Substitutions in a nanobody against a Peptostreptococcus monooxygenase

The target was antibiotic biosynthesis monooxygenase from Peptostreptococcus.

Target sequence: MLTVFVRVKVKPNFEDDYVAAAKALVKSSRKELENITYDFCRIDGSDHEYCFVERWESYSSLEKHQASQHYIDAKAVFEELVEDIQTTIGEMI

Starting nanobody, numbered sequentially along the chain: EVQLVESGGGLVQPGGSLTLSCAASGSTFGLTRMAWYRQAPGKKRELVAGIFRNGNTLYMDSVKGRFTISRDNAKNSVYLQMNSLRAEDTAVYYCAAVEIADGDLHLYWGQGTLVTVSS

In silico complex, binder last:
Amino acid sequence: MLTVFVRVKVKPNFEDDYVAAAKALVKSSRKELENITYDFCRIDGSDHEYCFVERWESYSSLEKHQASQHYIDAKAVFEELVEDIQTTIGEMI
Amino acid sequence: EVQLVESGGGLVQPGGSLTLSCAASGSTFGLTRMAWYRQAPGKKRELVAGIFRNGNTLYMDSVKGRFTISRDNAKNSVYLQMNSLRAEDTAVYYCAAVEIADGDLHLYWGQGTLVTVSS
């Protein structure tokens, strides 16, 4: 079981567009059989920073997610809207 | 299903201008973003310019000040005015559009239109 934490800083004035794409990604990702949780949050005290908190059954589950059409489509949009993105992956102990 | 049709490509001299057009049809939920990408031979496809429904725009650094993207939301159309063209702008240009349909994000592509900048 993996936890994935993604922190994102969005370009000023593109927050609404980022959130719309992120919500669509959340909806589609939660339908994947091996997704345990998929949460999207605004970071408290910031207008431009967001995070995803994800749990997956395995690294294979995460690879299937990243190869999915809904991920590929959302990523193409995200790459244009972000100033910074940091990803941390941990195994549950 | 959304269909995108590009037009306006062609051969132009360095320093010249072209206007690319893209008409979208088949959208029932509206298009949130429309964009132009390009792919030169042997290179990966790259974003040139994007425009959102609210009018916000993005440009790659090398085209800022030379290219202008605009859209007509009533016609679901996007335009790229390309001025001061250079040989490095030679590529196939692709229209792209995003629809969020019933909470699902879909990215659609046109067939491409060739722009050749040659002395």

All structures and outcomes here were computed, and none was checked by experiment.

Variant 1. I100Y+L107R changed two CDR3 residues of the binder: Ile100, which rested against target Ala20, and Leu107, which lay against target Asp73. The pair was predicted to be strongly deleterious, and the starting design remained the running best. No reliable binding pose emerged. Tyrosine may have been too bulky, or arginine a poor replacement for leucine despite the nearby acid, but the two effects could not be separated.

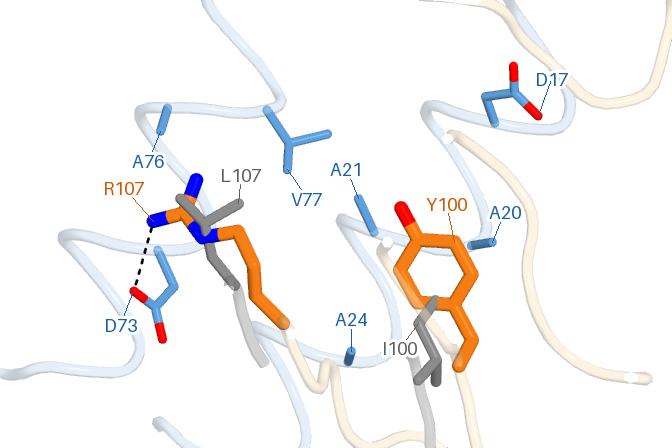
I100Y+L107R near target Ala20, Asp73 and their neighbours, with old side chains in gray, new ones in orange and target residues in blue. Dashes in these pictures mark polar contacts in a single prediction; the text counts only contacts that most of the models share.

Variant 2. T57I replaced a CDR2 threonine that only grazed target Phe14. The substitution was predicted to be neutral and was not kept. Isoleucine made the same marginal contact, so its extra hydrophobic surface probably found little to bury against.

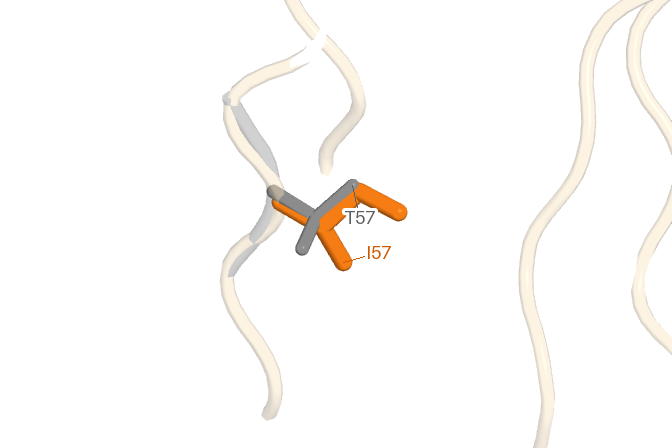
T57I, with no target residue close enough to be drawn.

Variant 3. G103K put lysine in place of a CDR3 glycine that lightly touched target Ala24 and Lys27. Predicted binding was weaker, and glycine stayed. The complex was too uncertain for new contacts to be assigned. Repulsion from Lys27 was one possible cause, and another was that the loop needed the small size or backbone freedom of glycine.

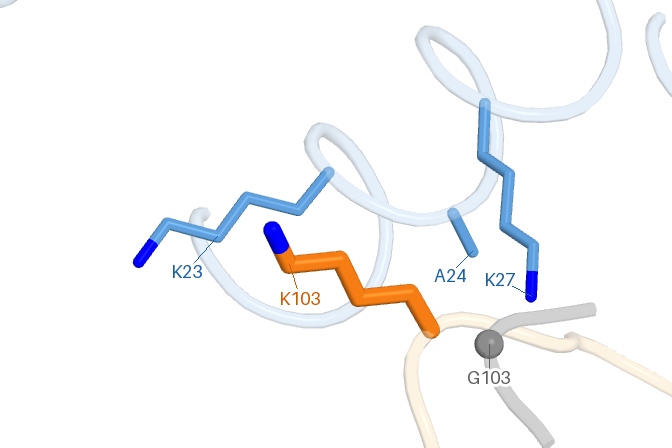
G103K beside target Lys23, Ala24 and Lys27.

Variant 4. L107F exchanged the CDR3 leucine lying against target Asp73 for an aromatic residue. This was predicted to be very harmful, so the running best was unchanged. The nanobody no longer had a well-defined position on the target. Both side chains are hydrophobic, which pointed to the size or flat shape of the ring as the likely difficulty.

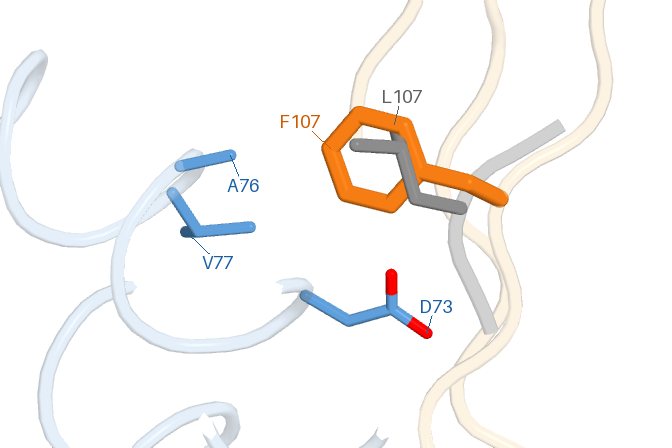
L107F with target Asp73, Ala76 and Val77.

Variant 5. L58K introduced a positive charge in CDR2, where leucine contacted target Phe14 and Glu80. Predicted binding became much weaker, and the substitution was dropped. Although lysine could in principle have paired with Glu80, no dependable pose was found. Losing the nonpolar contact with Phe14 plausibly cost more than a charge pair could repay.

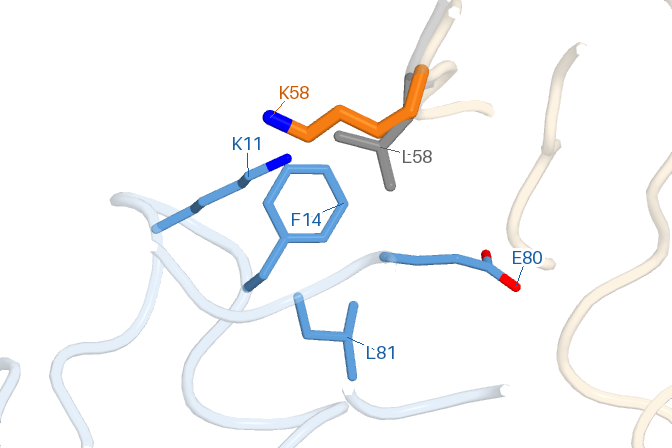
L58K among target Lys11, Phe14, Glu80 and Leu81.

Variant 6. G103Q placed an uncharged side chain at the CDR3 glycine bordering target Ala24 and Lys27. It was predicted to be deleterious and was set aside. The binding geometry was again unresolved. Since glutamine and lysine both fared poorly, crowding or a restricted loop backbone seemed a better explanation than charge alone.

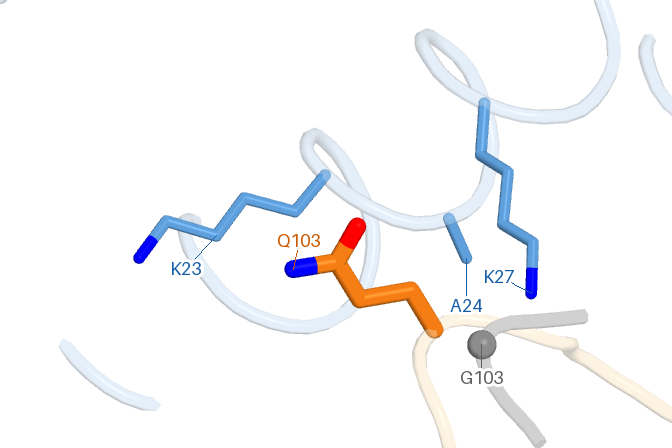
G103Q next to target Lys23, Ala24 and Lys27.

Variant 7. N54S shortened a CDR2 asparagine that had no consistent contact with the target. The change was predicted to be harmless but offered no gain, and the running best kept asparagine. Serine just brushed target Asp17, suggesting that either small polar residue could be accommodated at this edge of the site.

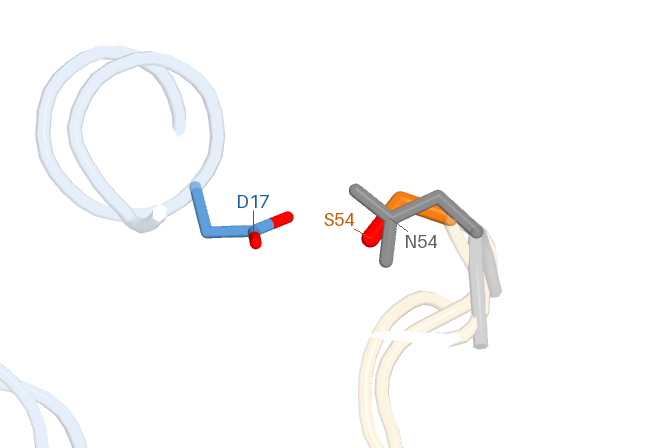
N54S near target Asp17.

Variant 8. F52L removed the aromatic ring from a CDR2 residue nestled against target Phe14, Asp17 and Leu81. A strongly deleterious effect was predicted, and phenylalanine was retained. The variant could not be placed on the target with confidence. Leucine, although hydrophobic, probably lacked the reach and broad face needed to cover this patch.

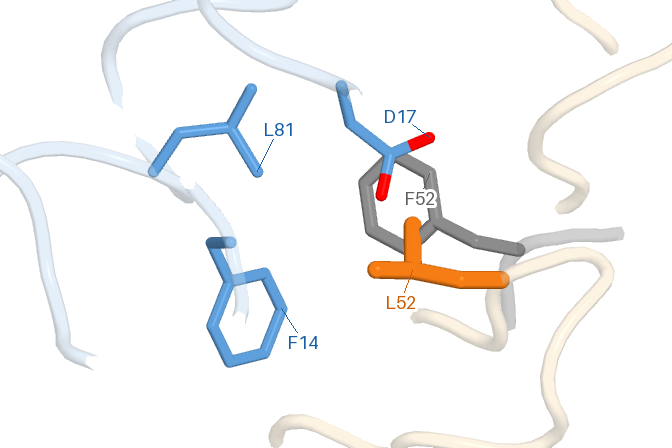
F52L facing target Phe14, Asp17 and Leu81.

Variant 9. L58N swapped the CDR2 leucine touching target Phe14 and Glu80 for a polar residue of similar size. Predicted binding was weaker, leaving the running best as it was. There was no trustworthy pose to inspect, but the result agreed with L58K in suggesting that this position needed a nonpolar surface.

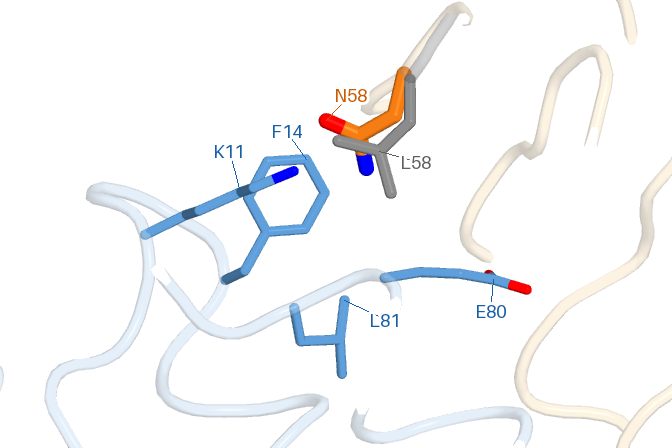
L58N laid onto the earlier design's pose, with target Lys11, Phe14, Glu80 and Leu81.

Variant 10. D104E lengthened a CDR3 acid that made only glancing contact with target Ala24, Lys27, Ser28 and Lys31. The substitution was predicted to be beneficial, and this variant became the running best. Glu104 formed a salt bridge with Lys31, while binder Leu107 gained a backbone hydrogen bond to target Asp73. The added methylene probably let the same negative charge reach a partner that aspartate could only approach.

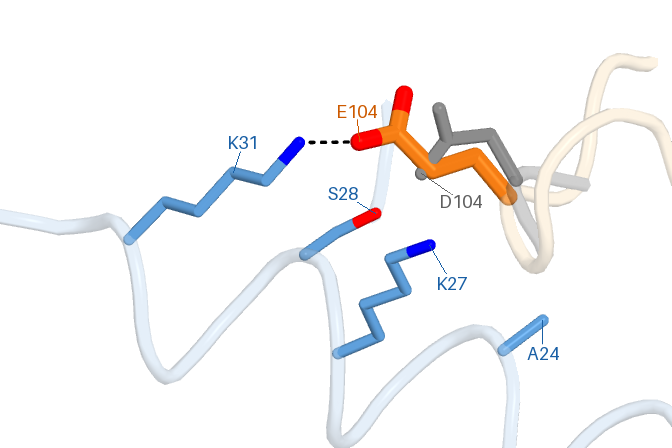
D104E alongside target Ala24, Lys27, Ser28 and Lys31.

Variant 11. I100Q put a polar amide where the CDR3 isoleucine met target Ala20. Relative to the new running best, predicted binding was far weaker, so isoleucine stayed. No convincing complex was obtained. The methyl group of alanine offers no hydrogen-bonding partner, which may have made glutamine costly to bury there.

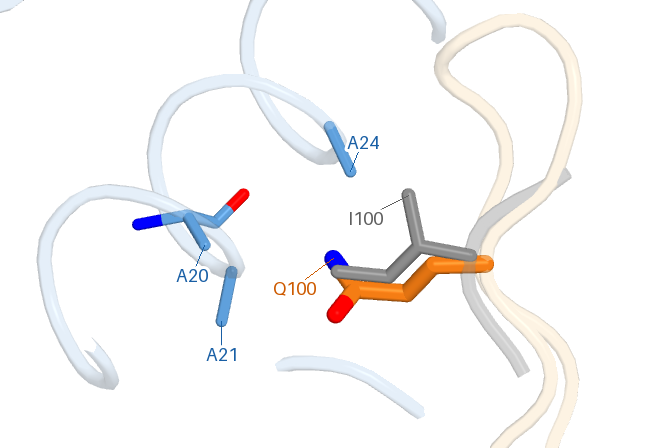
I100Q with target Ala20, Ala21 and Ala24.

Variant 12. R33F replaced the CDR1 arginine that lay against target Glu80 and formed a salt bridge with it. This was predicted to be helpful and was carried forward with D104E. Phe33 itself made no persistent target contact, but binder Asn56 gained a hydrogen bond to target Asp17, and binder Leu105 came against target Ala74. The benefit may therefore have been indirect, through a shift in how the loops sat. An exposed salt bridge can also be worth little, because both charges give up water to form it.

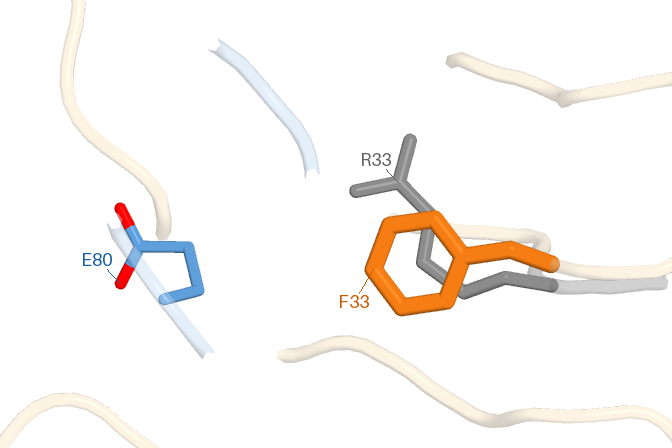
R33F near target Glu80.

Variant 13. L58H brought a polar ring to the CDR2 site where leucine touched target Phe14 and Glu80. It was predicted to be very harmful and was discarded. His58 contacted Glu80 and hydrogen-bonded to it, but no longer packed against Phe14. Binder Asn56 also lost its bond to target Asp17, although binder Leu105 picked up target Val77. Taken with lysine and asparagine, histidine suggested that hydrophobic contact with Phe14 mattered more here than a polar link to Glu80.

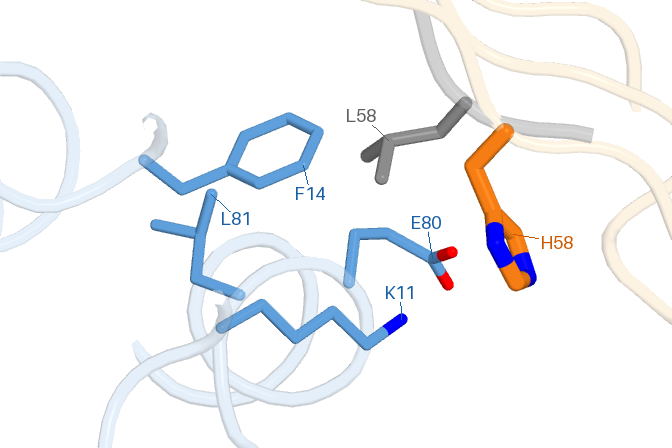
L58H among target Lys11, Phe14, Glu80 and Leu81.

Variant 14. F33R+N54R restored arginine in CDR1, where Phe33 had no lasting target contact, and replaced CDR2 Asn54, which by then hydrogen-bonded to target Asp17. Together they were predicted to be deleterious, and neither was adopted. Arg33 regained its packing and salt bridge with target Glu80, Arg54 paired with target Asp16, and binder Leu105 touched target Val77. However, position 54 no longer bonded to Asp17, and binder Asn56 lost its hydrogen bond to the backbone of target Asn13. The salt bridges apparently did not compensate, though undoing R33F could itself have explained the decline.

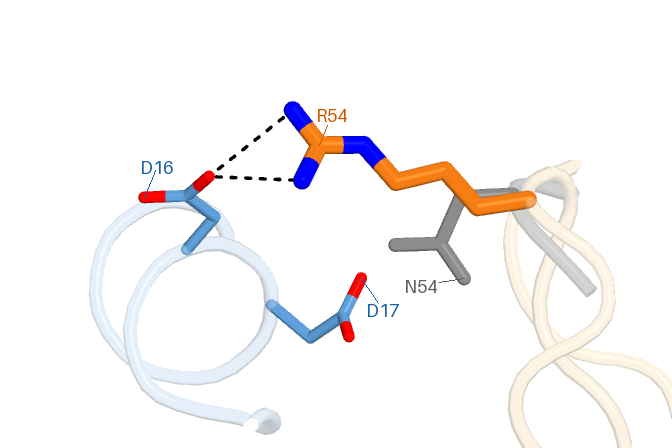
N54R beside target Asp16 and Asp17.

Variant 15. I100W installed the largest side chain at the CDR3 position resting on target Ala20. Predicted binding was much weaker, and the running best stood. The modelled placement was too uncertain to give contacts. With glutamine also disfavored, and tyrosine disfavored as part of a pair, the site appeared to need a side chain both compact and nonpolar.

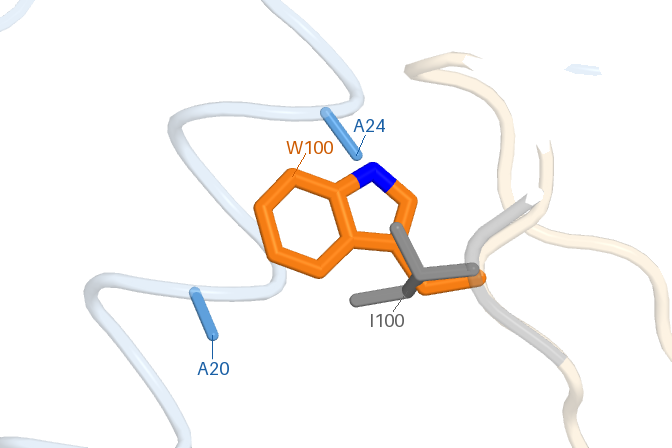
I100W with target Ala20 and Ala24.

Variant 16. F52Y+T57L altered two CDR2 residues: Phe52, seated against target Phe14, Asp17 and Leu81, and Thr57, which skimmed Phe14. The combination was predicted to be beneficial and became the running best. Tyr52 kept the same packing partners, and Leu57 remained marginal, while binder Leu105 traded contact with target Ala74 for Val77. Keeping the ring probably preserved the fit that F52L had lost. The contacts did not clearly explain the gain, however, and neither substitution could be credited alone.

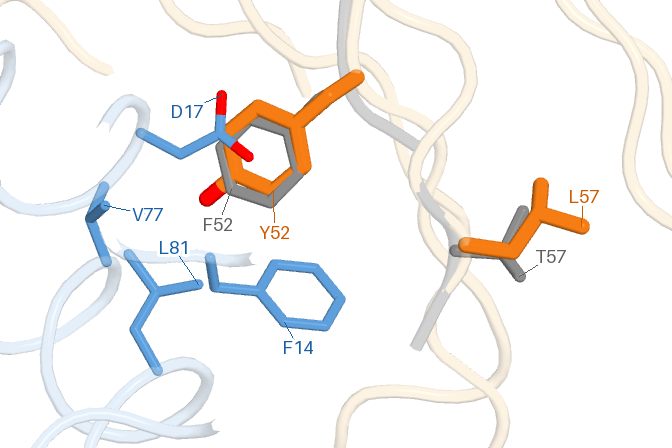
F52Y+T57L with target Phe14, Asp17, Val77 and Leu81.

The overall best design was variant 16, carrying R33F+F52Y+T57L+D104E. Its predicted binding was much stronger than that of the starting nanobody, and its interface was modelled with confidence.

Final sequence: EVQLVESGGGLVQPGGSLTLSCAASGSTFGLTFMAWYRQAPGKKRELVAGIYRNGNLLYMDSVKGRFTISRDNAKNSVYLQMNSLRAEDTAVYYCAAVEIADGELHLYWGQGTLVTVSS

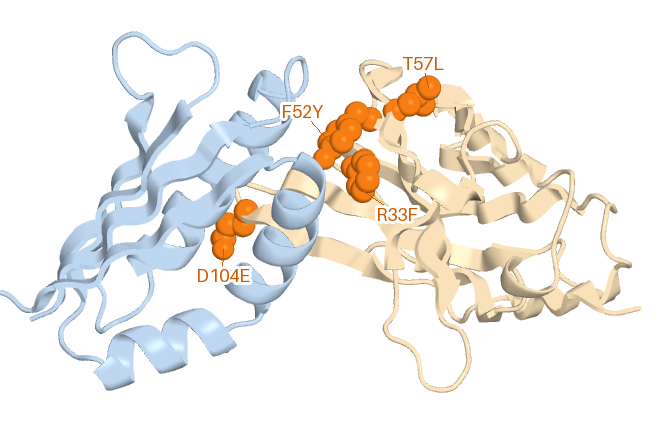
The whole final complex, with the target in pale blue, the binder in pale orange and the side chains of R33F+F52Y+T57L+D104E as orange spheres.

On this largely helical site, the predictions favored closely fitted packing supported by polar contacts of the proper reach. In CDR2, that meant an aromatic ring at position 52 against target Phe14, Asp17 and Leu81, and leucine at 58 against Phe14. Binder Asn54 and Asn56 supplied hydrogen bonds to target Asp17, with Asn56 also reaching the backbone of target Asn13, while framework Leu47 lay against target Glu80.

In CDR3, the predictions favored a compact aliphatic residue at 100 over target Ala20, glycine at 103, and leucine at 107 against target Asp73. Position 104 preferred the longer acid, glutamate, which in the final model lay along target Lys27, hydrogen-bonded to Ser28 and paired with Lys31. Binder Leu105 covered target Ala21, Asp73 and Val77, and the backbone of binder Asp102 bonded to Lys27, though neither position was varied.

The changes to avoid, by these predictions, were polar residues at binder position 58, bulky or polar ones at 100, loss of the ring at 52, an added ring at 107 and long side chains at 103. Position 57 was tolerant, and the salt bridge from position 33 was dispensable. New charge pairs or hydrogen bonds were not favored when they came at the expense of the existing CDR2 contacts.